A leucine on a helix of Cmr5, a protein associated with the type III-B CRISPR system of Paenibacillaceae, anchors the site considered here. Other nonpolar side chains lie beside it, with polar and charged ones around the edge. Structures and outcomes throughout are computed, and no affinity has been measured.

Target sequence: MISSEKRYAQAAYSSMTDGFDPKDAAVFGTICHQFPSMVRLNGLRLTAIFYDAKASASDSSVRSKAYSRYCKYMEQALELQGVRLSEFVNSPACDSIRYRLLSRQALAASIWFKRYAEAILKVDAEAQEVDA

The starting binder, a 93-residue minibinder: SMMRKFMSALKSQVDYLEALAEEIRSSGGSEEARRRFARRIRAFDRFSGEMVRFFLEEFANDDDDDDDAARLRRVARQVRRRLASILEALDRH

The two are predicted to dock like this:
């Protein structure tokens, strides 16, 4: 049986190791640092929609792929596999109580993504984005 | 549609920020608390503006739904006005 924190750590670790292209490290690490700040400033719903929109952008870019990868593993951390975070937070199943809990869980999970971005990818919170 | 979800989320966040501003005013919040919240409002205004521009750019395609783009521009103007009203209220006591 896996605790929530262990599940978050496993998802974050996999996001940087499971078929991960090292050339994407700077962009992906920046996105990992951006997520918790954006949730705190703008709320989970706007953040989820923005990340999903960036992942769904029509150009096949390093950034679009990085956003898609973050959403995938965050959804895994939140046990939403098969359901997009942006879709869930806007669904009737996500009432105000579930939304508040999910927001706390997403922030907790995002800390593991930040920690591993620093430890594995060597990308700090003030790192600049790198041209692809 | 992603754009409709975005517009709805913008309105909801502004509703929340307006409620917080009213709590600060009604509780007699300190000048420091009002300044900190004003900085948060200005940061949200900048970031939401960037998000709006991004969403409008995604619909630069010839097949774009002009109805949704026009609606987003109207919502964005309303959001900017509501945020400005919050800032004005925080300057008064």
């Amino acid at each position: 049986m896996i605790s929530s924190e262990k599940r978050y750590a496993q998802a974050a670790y996999s996001s940087m190791t499971d078929g991960f292209d090292p050339k994407d490290a700077a962009v992906f690490g920046t996105i990992c640092h951006q997520f918790p700040s954006m949730v705190r400033l703008n709320g989970l719903r706007l953040t989820a929609i923005f990340y999903d929109a960036k992942a769904s952008a029509s150009d096949s870019s390093v950034r679009s792929k990085a956003y898609s990868r973050y959403c995938k593993y965050m959804e895994q951390a939140l046990e939403l596999q098969g359901v997009r975070l942006s879709e869930f937070v806007n669904s009737p199943a996500c009432d105000s109580i579930r939304y508040r809990l999910l927001s706390r869980q997403a922030l907790a999970a995002s800390i593991w993504f930040k920690r591993y971005a620093e430890a594995i990818l060597k990308v700090d919170a003030e790192a600049q984005e790198v041209d692809a | 549609s992603m754009m409709r979800k975005f517009m709805s989320a913008l309105k909801s966040q502004v509703d929340y920020l307006e409620a917080l501003a009213e709590e600060i005013r009604s509780s007699g919040g300190s000048e420091e608390a009002r300044r900190r919240f004003a900085r948060r409002i200005r940061a949200f205004d900048r970031f939401s503006g960037e998000m709006v521009r991004f969403f409008l750019e995604e619909f630069a395609n010839d097949d774009d739904d002009d109805d949704d783009a026009a609606r987003l521009r109207r919502v964005a103007r309303q959001v900017r006005r509501r945020l400005a009203s919050i800032l004005e209220a925080l300057d008064r006591h």

That leucine, target Leu46, is surrounded by Phe6, Ala9, Leu10 and Gln13 from the binder's first helix and Phe44 from its second. The second helix runs along the target from Leu41 to Ala57. Each mutant alters the current lead, initially this starting binder.

F6I with A43E is predicted to render the binder far less potent. Binder Phe6 rests against target Leu46 and Ile49, which the shorter isoleucine only grazes. Glu43 likewise loosens the contact with target Leu41, bringing a charge near a nonpolar side chain. A new hydrogen bond from binder Glu58 to the backbone of target Ser58 evidently does not compensate.

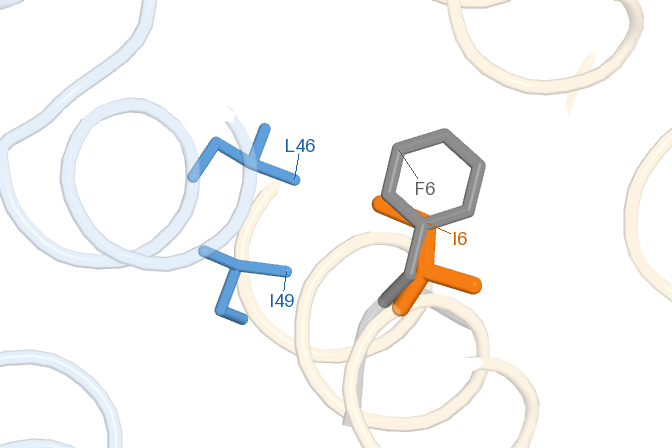
F6I beside target Leu46 and Ile49, with the old side chain gray, the new one orange and target residues blue. Each close-up shows one of several predicted models, with close polar atoms joined by dashes; the text counts only contacts that most of the models share.

Modelled engagement of the target by the F6L, F54V, E58A mutant wanes sharply. Leucine also falls short of target Leu46 and Ile49. Val54 merely brushes target Phe50 and Lys54, whereas the original ring lies against Ala53 and Lys54, and Ala58 gives up target Ala57. All three side chains shrink, so lost packing is a likely cause.

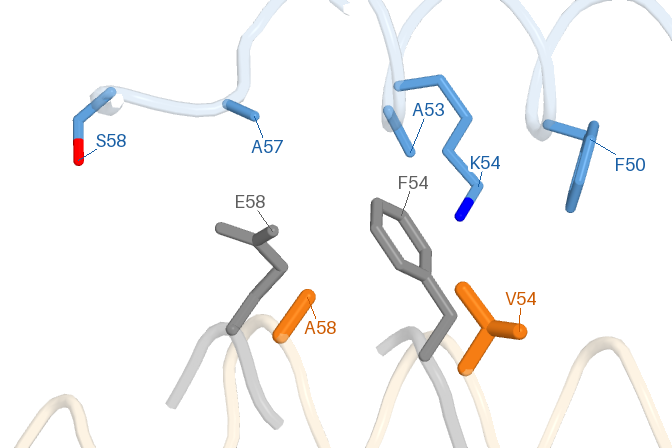
F54V and E58A near target Phe50, Ala53, Lys54 and Ala57.

Together, Q13N, F54W and E58N greatly reduce predicted affinity. Binder Asn13, one carbon shorter than glutamine, keeps target Leu46 but loses Asn42, and Asn58 lets go of target Ala57. Trp54 retains the phenylalanine's partners, so the contacts do not reveal whether its bulk adds to the cost.

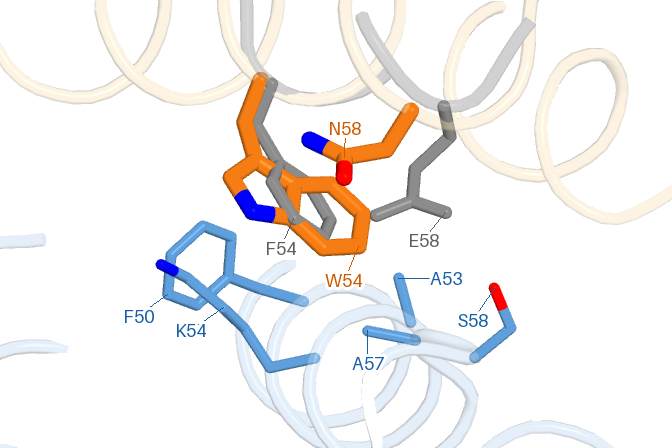
F54W and E58N near target Phe50, Ala53, Lys54 and Ala57.

K5L with L10F appears detrimental to computed binding. Binder Leu5 still meets target Asn90 but cannot form lysine's salt bridge with Glu87. Phe10, though larger than leucine, makes poorer contact with target Leu46, perhaps because a rigid ring fits awkwardly there.

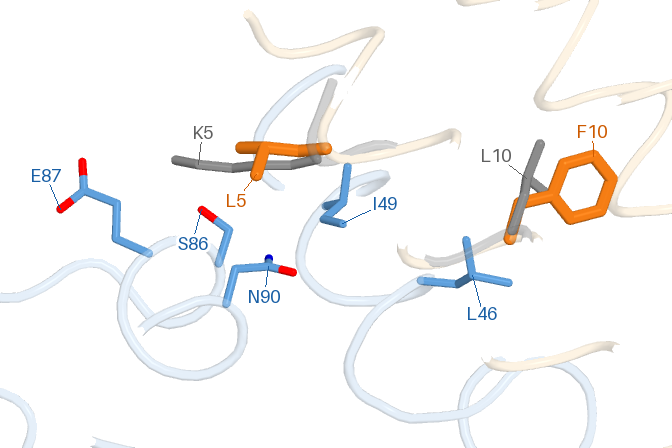
K5L and L10F with target Leu46, Ile49, Glu87 and Asn90.

Modelling A9E with R40Q suggests much poorer binding. Binder Glu9 keeps target Arg45 and Leu46 and adds Ile49, but forms no salt bridge with the arginine, and binder Leu10 loses Leu46. The charged newcomer may crowd this nonpolar patch. Gln40, like the arginine it replaces, only skims target Leu41.

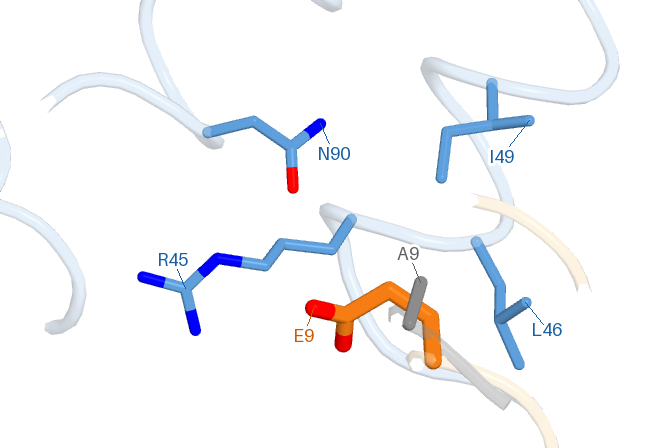
A9E among target Arg45, Leu46, Ile49 and Asn90.

For M2Q, F6Q and M51A, the prediction is binding greatly weakened relative to the current lead. The original residues cover target Ala53, Leu46 and Ile49, and Phe50, respectively. The mutant cannot be placed reliably on the target, so its contacts are unknown, but removing so much nonpolar surface is a plausible cause.

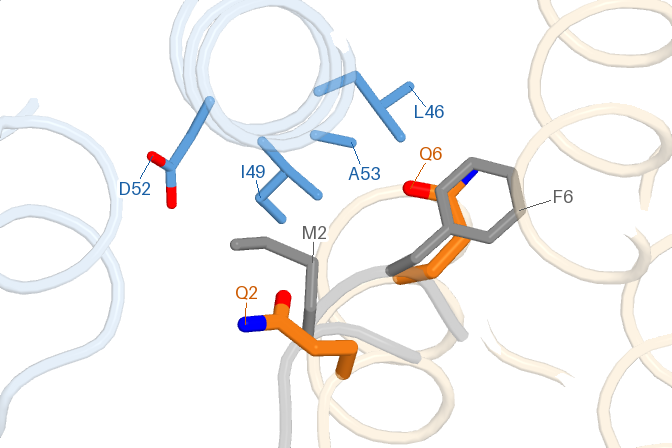
F6Q and M2Q with target Leu46, Ile49, Asp52 and Ala53.

E58N with F59Y renders the binder more potent in the model. Binder Phe59 has no lasting contact, whereas Tyr59 lies against target Ala53 and hydrogen-bonds to the backbone of Ala53 and Ala57. Asn58 has less contact with Ala57 than glutamate does, so the added hydroxyl is the likelier source of the gain, though neither mutation is tested alone. This mutant becomes the current lead.

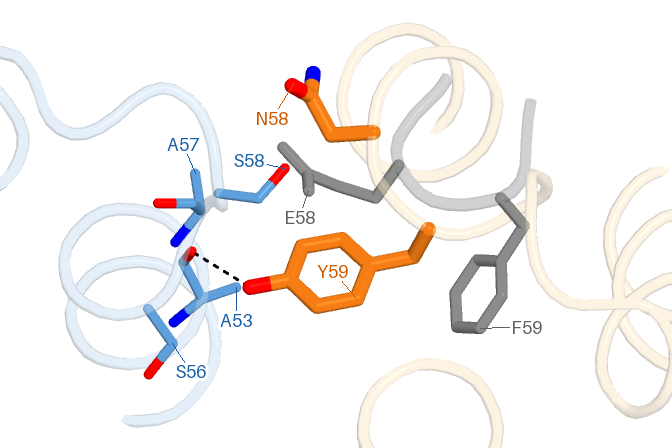
F59Y and E58N beside target Ala53, Ser56, Ala57 and Ser58.

Predicted engagement by the Q13H, A43R mutant persists essentially unchanged. Binder His13 keeps target Asn42 and Leu46 and adds hydrogen bonds to the backbone of Leu41 and Asn42, while Arg43 meets Leu41 as alanine does. Binder Tyr59, however, loses its bond to target Ala57, so gains and losses may cancel. Neither mutation is kept.

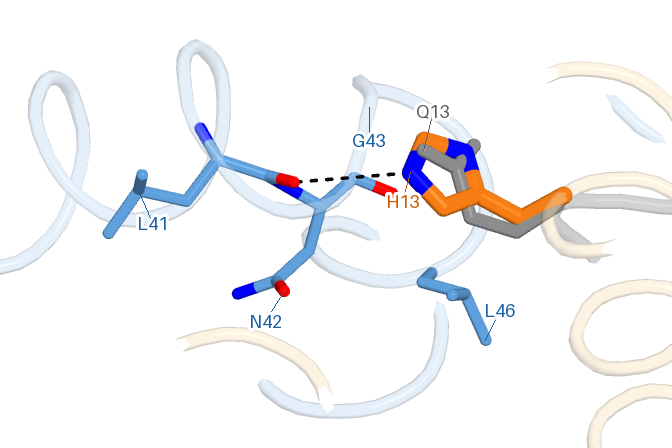
Q13H beside target Leu41, Asn42, Gly43 and Leu46.

The M2Y, K5M and R40F mutations enhance predicted affinity. In the current lead, binder Met2 touches target Asp52 and Ala53. Tyr2 keeps both, adds Ser56, and hydrogen-bonds to Asp52 and Ser56. Met5 takes over the contact that lysine now makes with target Ile49, without the charge, and Phe40 settles against target Leu41, which arginine scarcely reaches. Each change suits its neighbours, though their shares cannot be separated. All three enter the current lead.

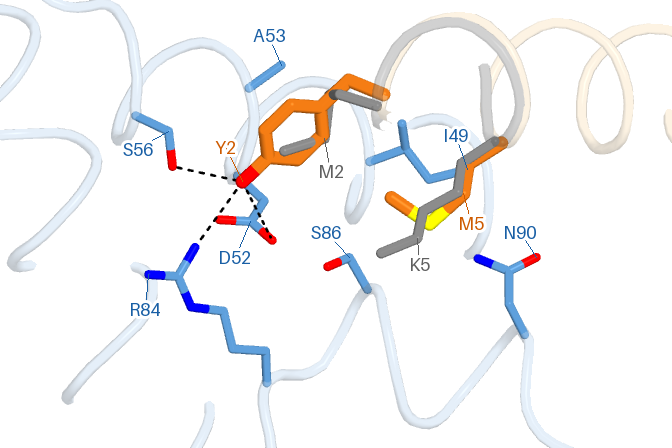
M2Y and K5M with target Ile49, Asp52, Ala53 and Ser56.

A43R with S85R appears inconsequential for computed binding. Binder Arg43 makes fuller contact with target Leu41 than alanine now does, to no evident benefit. Position 85, on the binder's third helix, stays clear of the target either way. The current lead stands.

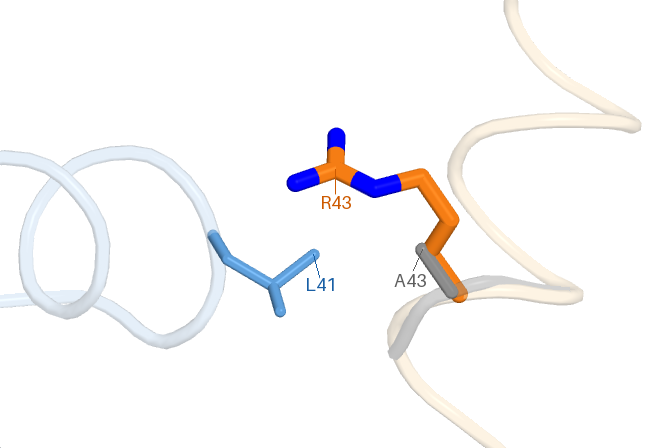
A43R next to target Leu41.

Evaluating Q13S with F54M predicts far poorer binding. In the current lead, Gln13 reaches target Asn42 and Leu46, and Phe54 spans target Phe50, Ala53 and Lys54. No dependable complex emerges for the mutant. Serine may be too short, and flexible methionine a poor substitute for a flat ring.

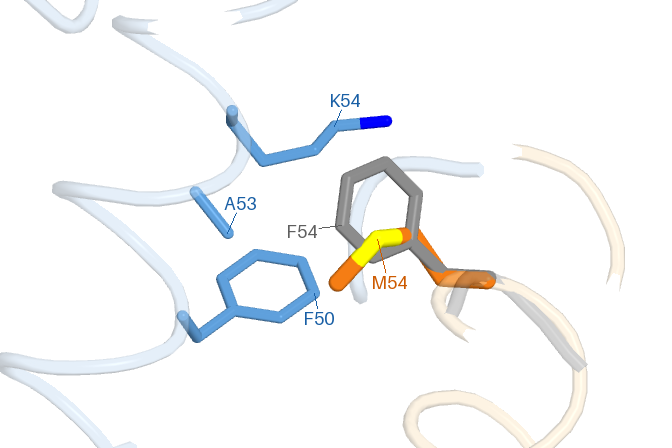
F54M with target Phe50, Ala53 and Lys54.

Y2V with A43Y gives a much weaker predicted binder than the current lead. Val2 cannot hydrogen-bond to target Asp52 or Ser56 and only grazes Ile49 and Ala53, while Tyr43 gets no better hold on target Leu41 than alanine. Binder Met5 shifts from target Ile49 to Asn90 and Tyr59 loses its bond to Ala57, suggesting that the disturbance spreads.

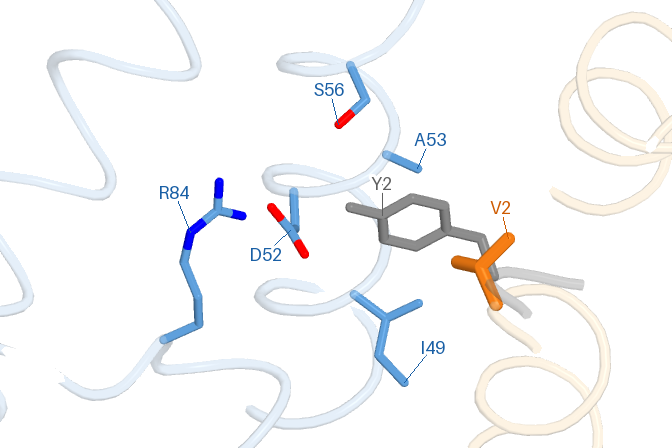
Y2V near target Ile49, Asp52, Ala53 and Ser56.

Y2P with M5R is expected to render the binder far less potent. Pro2 loses all of tyrosine's contacts, and charged Arg5 only brushes target Ile49 and Asn90, where methionine sits firmly against Ile49. Binder Tyr59 again loses its bond to Ala57. New contacts from binder Met51 to target Met38 and Asn42 do not make up the difference.

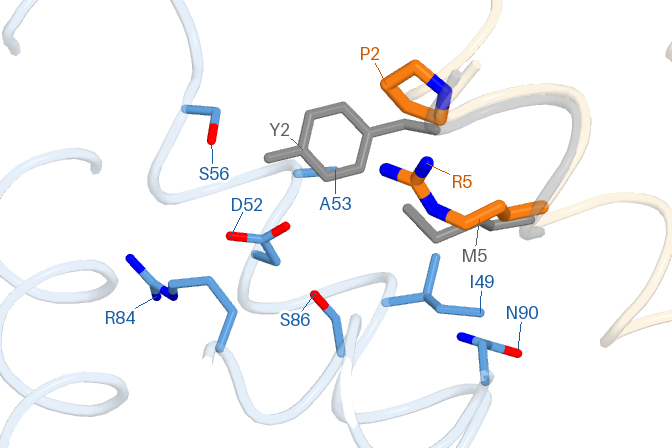
Y2P and M5R with target Ile49, Asp52, Ala53, Ser56 and Asn90.

Computed engagement by the R4A, S27A, R71E mutant stays about the same. None of these binder positions holds the target before or after, which probably explains why even a charge reversal passes unnoticed. The mutations are not carried forward.

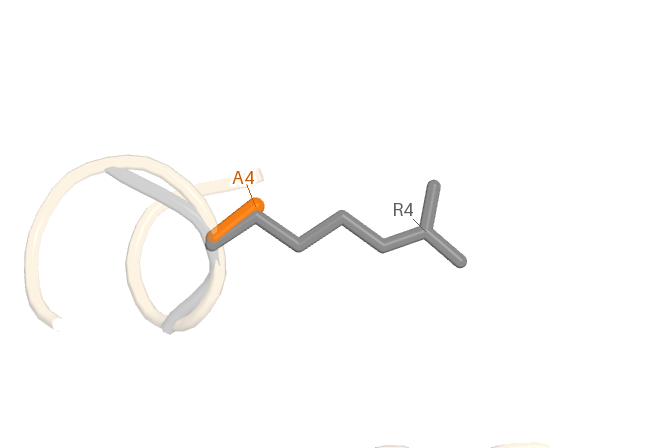
R4A, with no target residue near enough to draw.

Pairing Y2P with F47I strongly reduces predicted affinity. Proline again forfeits the hydrogen bonds to target Asp52 and Ser56, and binder Met5 loses Ile49. Binder Phe47 spans target Met38, Leu41, Asn42 and Val130, but isoleucine keeps only Leu41 and Val130. Binder Met51 picks up the other two, apparently without repairing the damage.

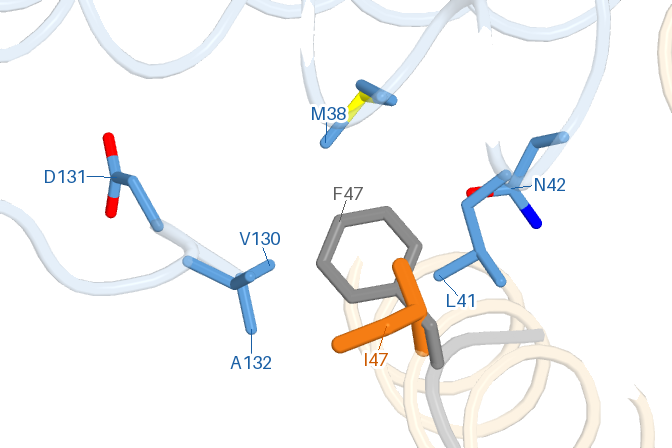
F47I among target Met38, Leu41, Asn42 and Val130.

L10F with Y59W appears detrimental to modelled binding. Phe10 once more makes only glancing contact with target Leu46. Trp59 lies against target Ala53 and Ser56 but lacks tyrosine's backbone hydrogen bonds, so a larger ring may not replace a well-placed hydroxyl. Binder Met51 again gains target Met38 and Asn42.

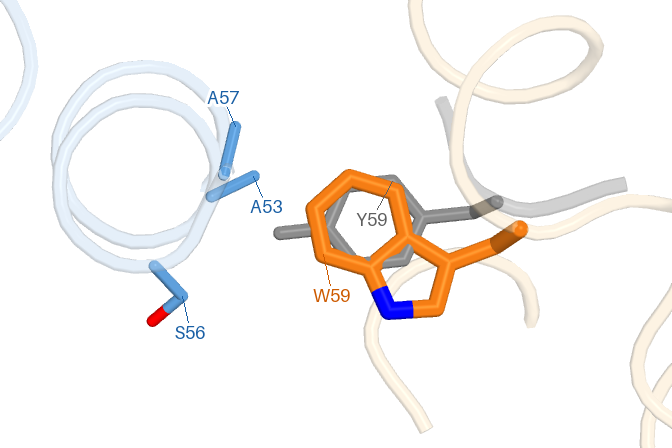
Y59W beside target Ala53, Ser56 and Ala57.

Modelling A43L with Y59Q suggests much poorer binding. Binder Leu43 improves contact with target Leu41, and Met5 and Met51 gain target Asn90 and Asn42, respectively. Gln59, however, keeps neither tyrosine's packing nor its bonds to target Ala53 and Ala57. Polarity alone seems insufficient without a ring to position it.

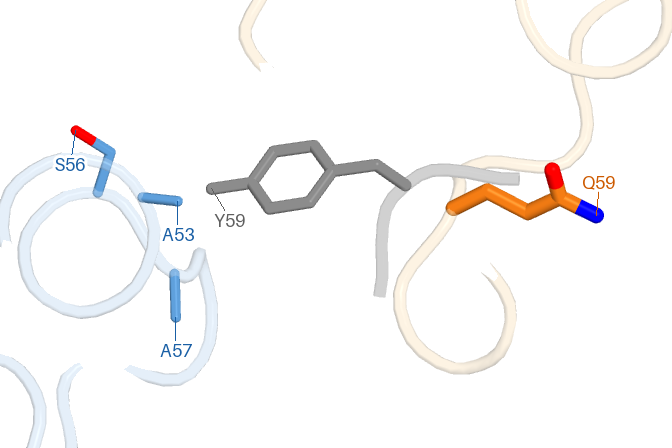
Y59Q beside target Ala53, Ser56 and Ala57.

The best design overall carries M2Y, K5M, R40F, E58N and F59Y. It is predicted to bind far better than the starting binder, with a confidently modelled interface.

Final sequence: SYMRMFMSALKSQVDYLEALAEEIRSSGGSEEARRRFARFIRAFDRFSGEMVRFFLENYANDDDDDDDAARLRRVARQVRRRLASILEALDRH

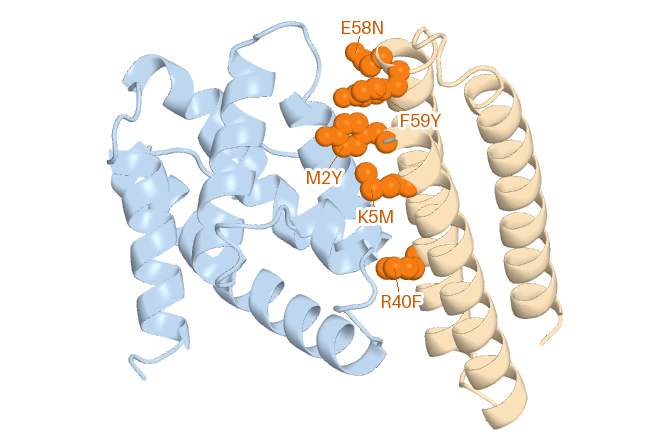
The final complex, with the target pale blue, the binder pale orange and side chains that differ from the start as orange spheres.

For this target, the predictions favor a closely fitted nonpolar core. On the binder, that means Phe6, a small Ala9, Leu10 and Phe44 around target Leu46, with Met5 against Ile49 and glutamine or histidine at 13 to reach Asn42. Along the second helix, they favor Phe40 and Phe47 by target Leu41, Met51 and Phe54 over Phe50, and Phe55 on Ala53. At the rim, they favor tyrosines that both pack and hydrogen-bond: Tyr2 to target Asp52 and Ser56, and Tyr59 to the backbone of Ala53 and Ala57.

They disfavor mutants that replace those tyrosines, shrink the rings at 6, 47 or 54, shorten residue 13, enlarge Leu10 to phenylalanine or put glutamate at 9 or 43. Arginine at 43 and the changes away from the interface seem tolerated but bring no predicted gain. Because every mutant combines mutations, these preferences for individual positions remain inferences.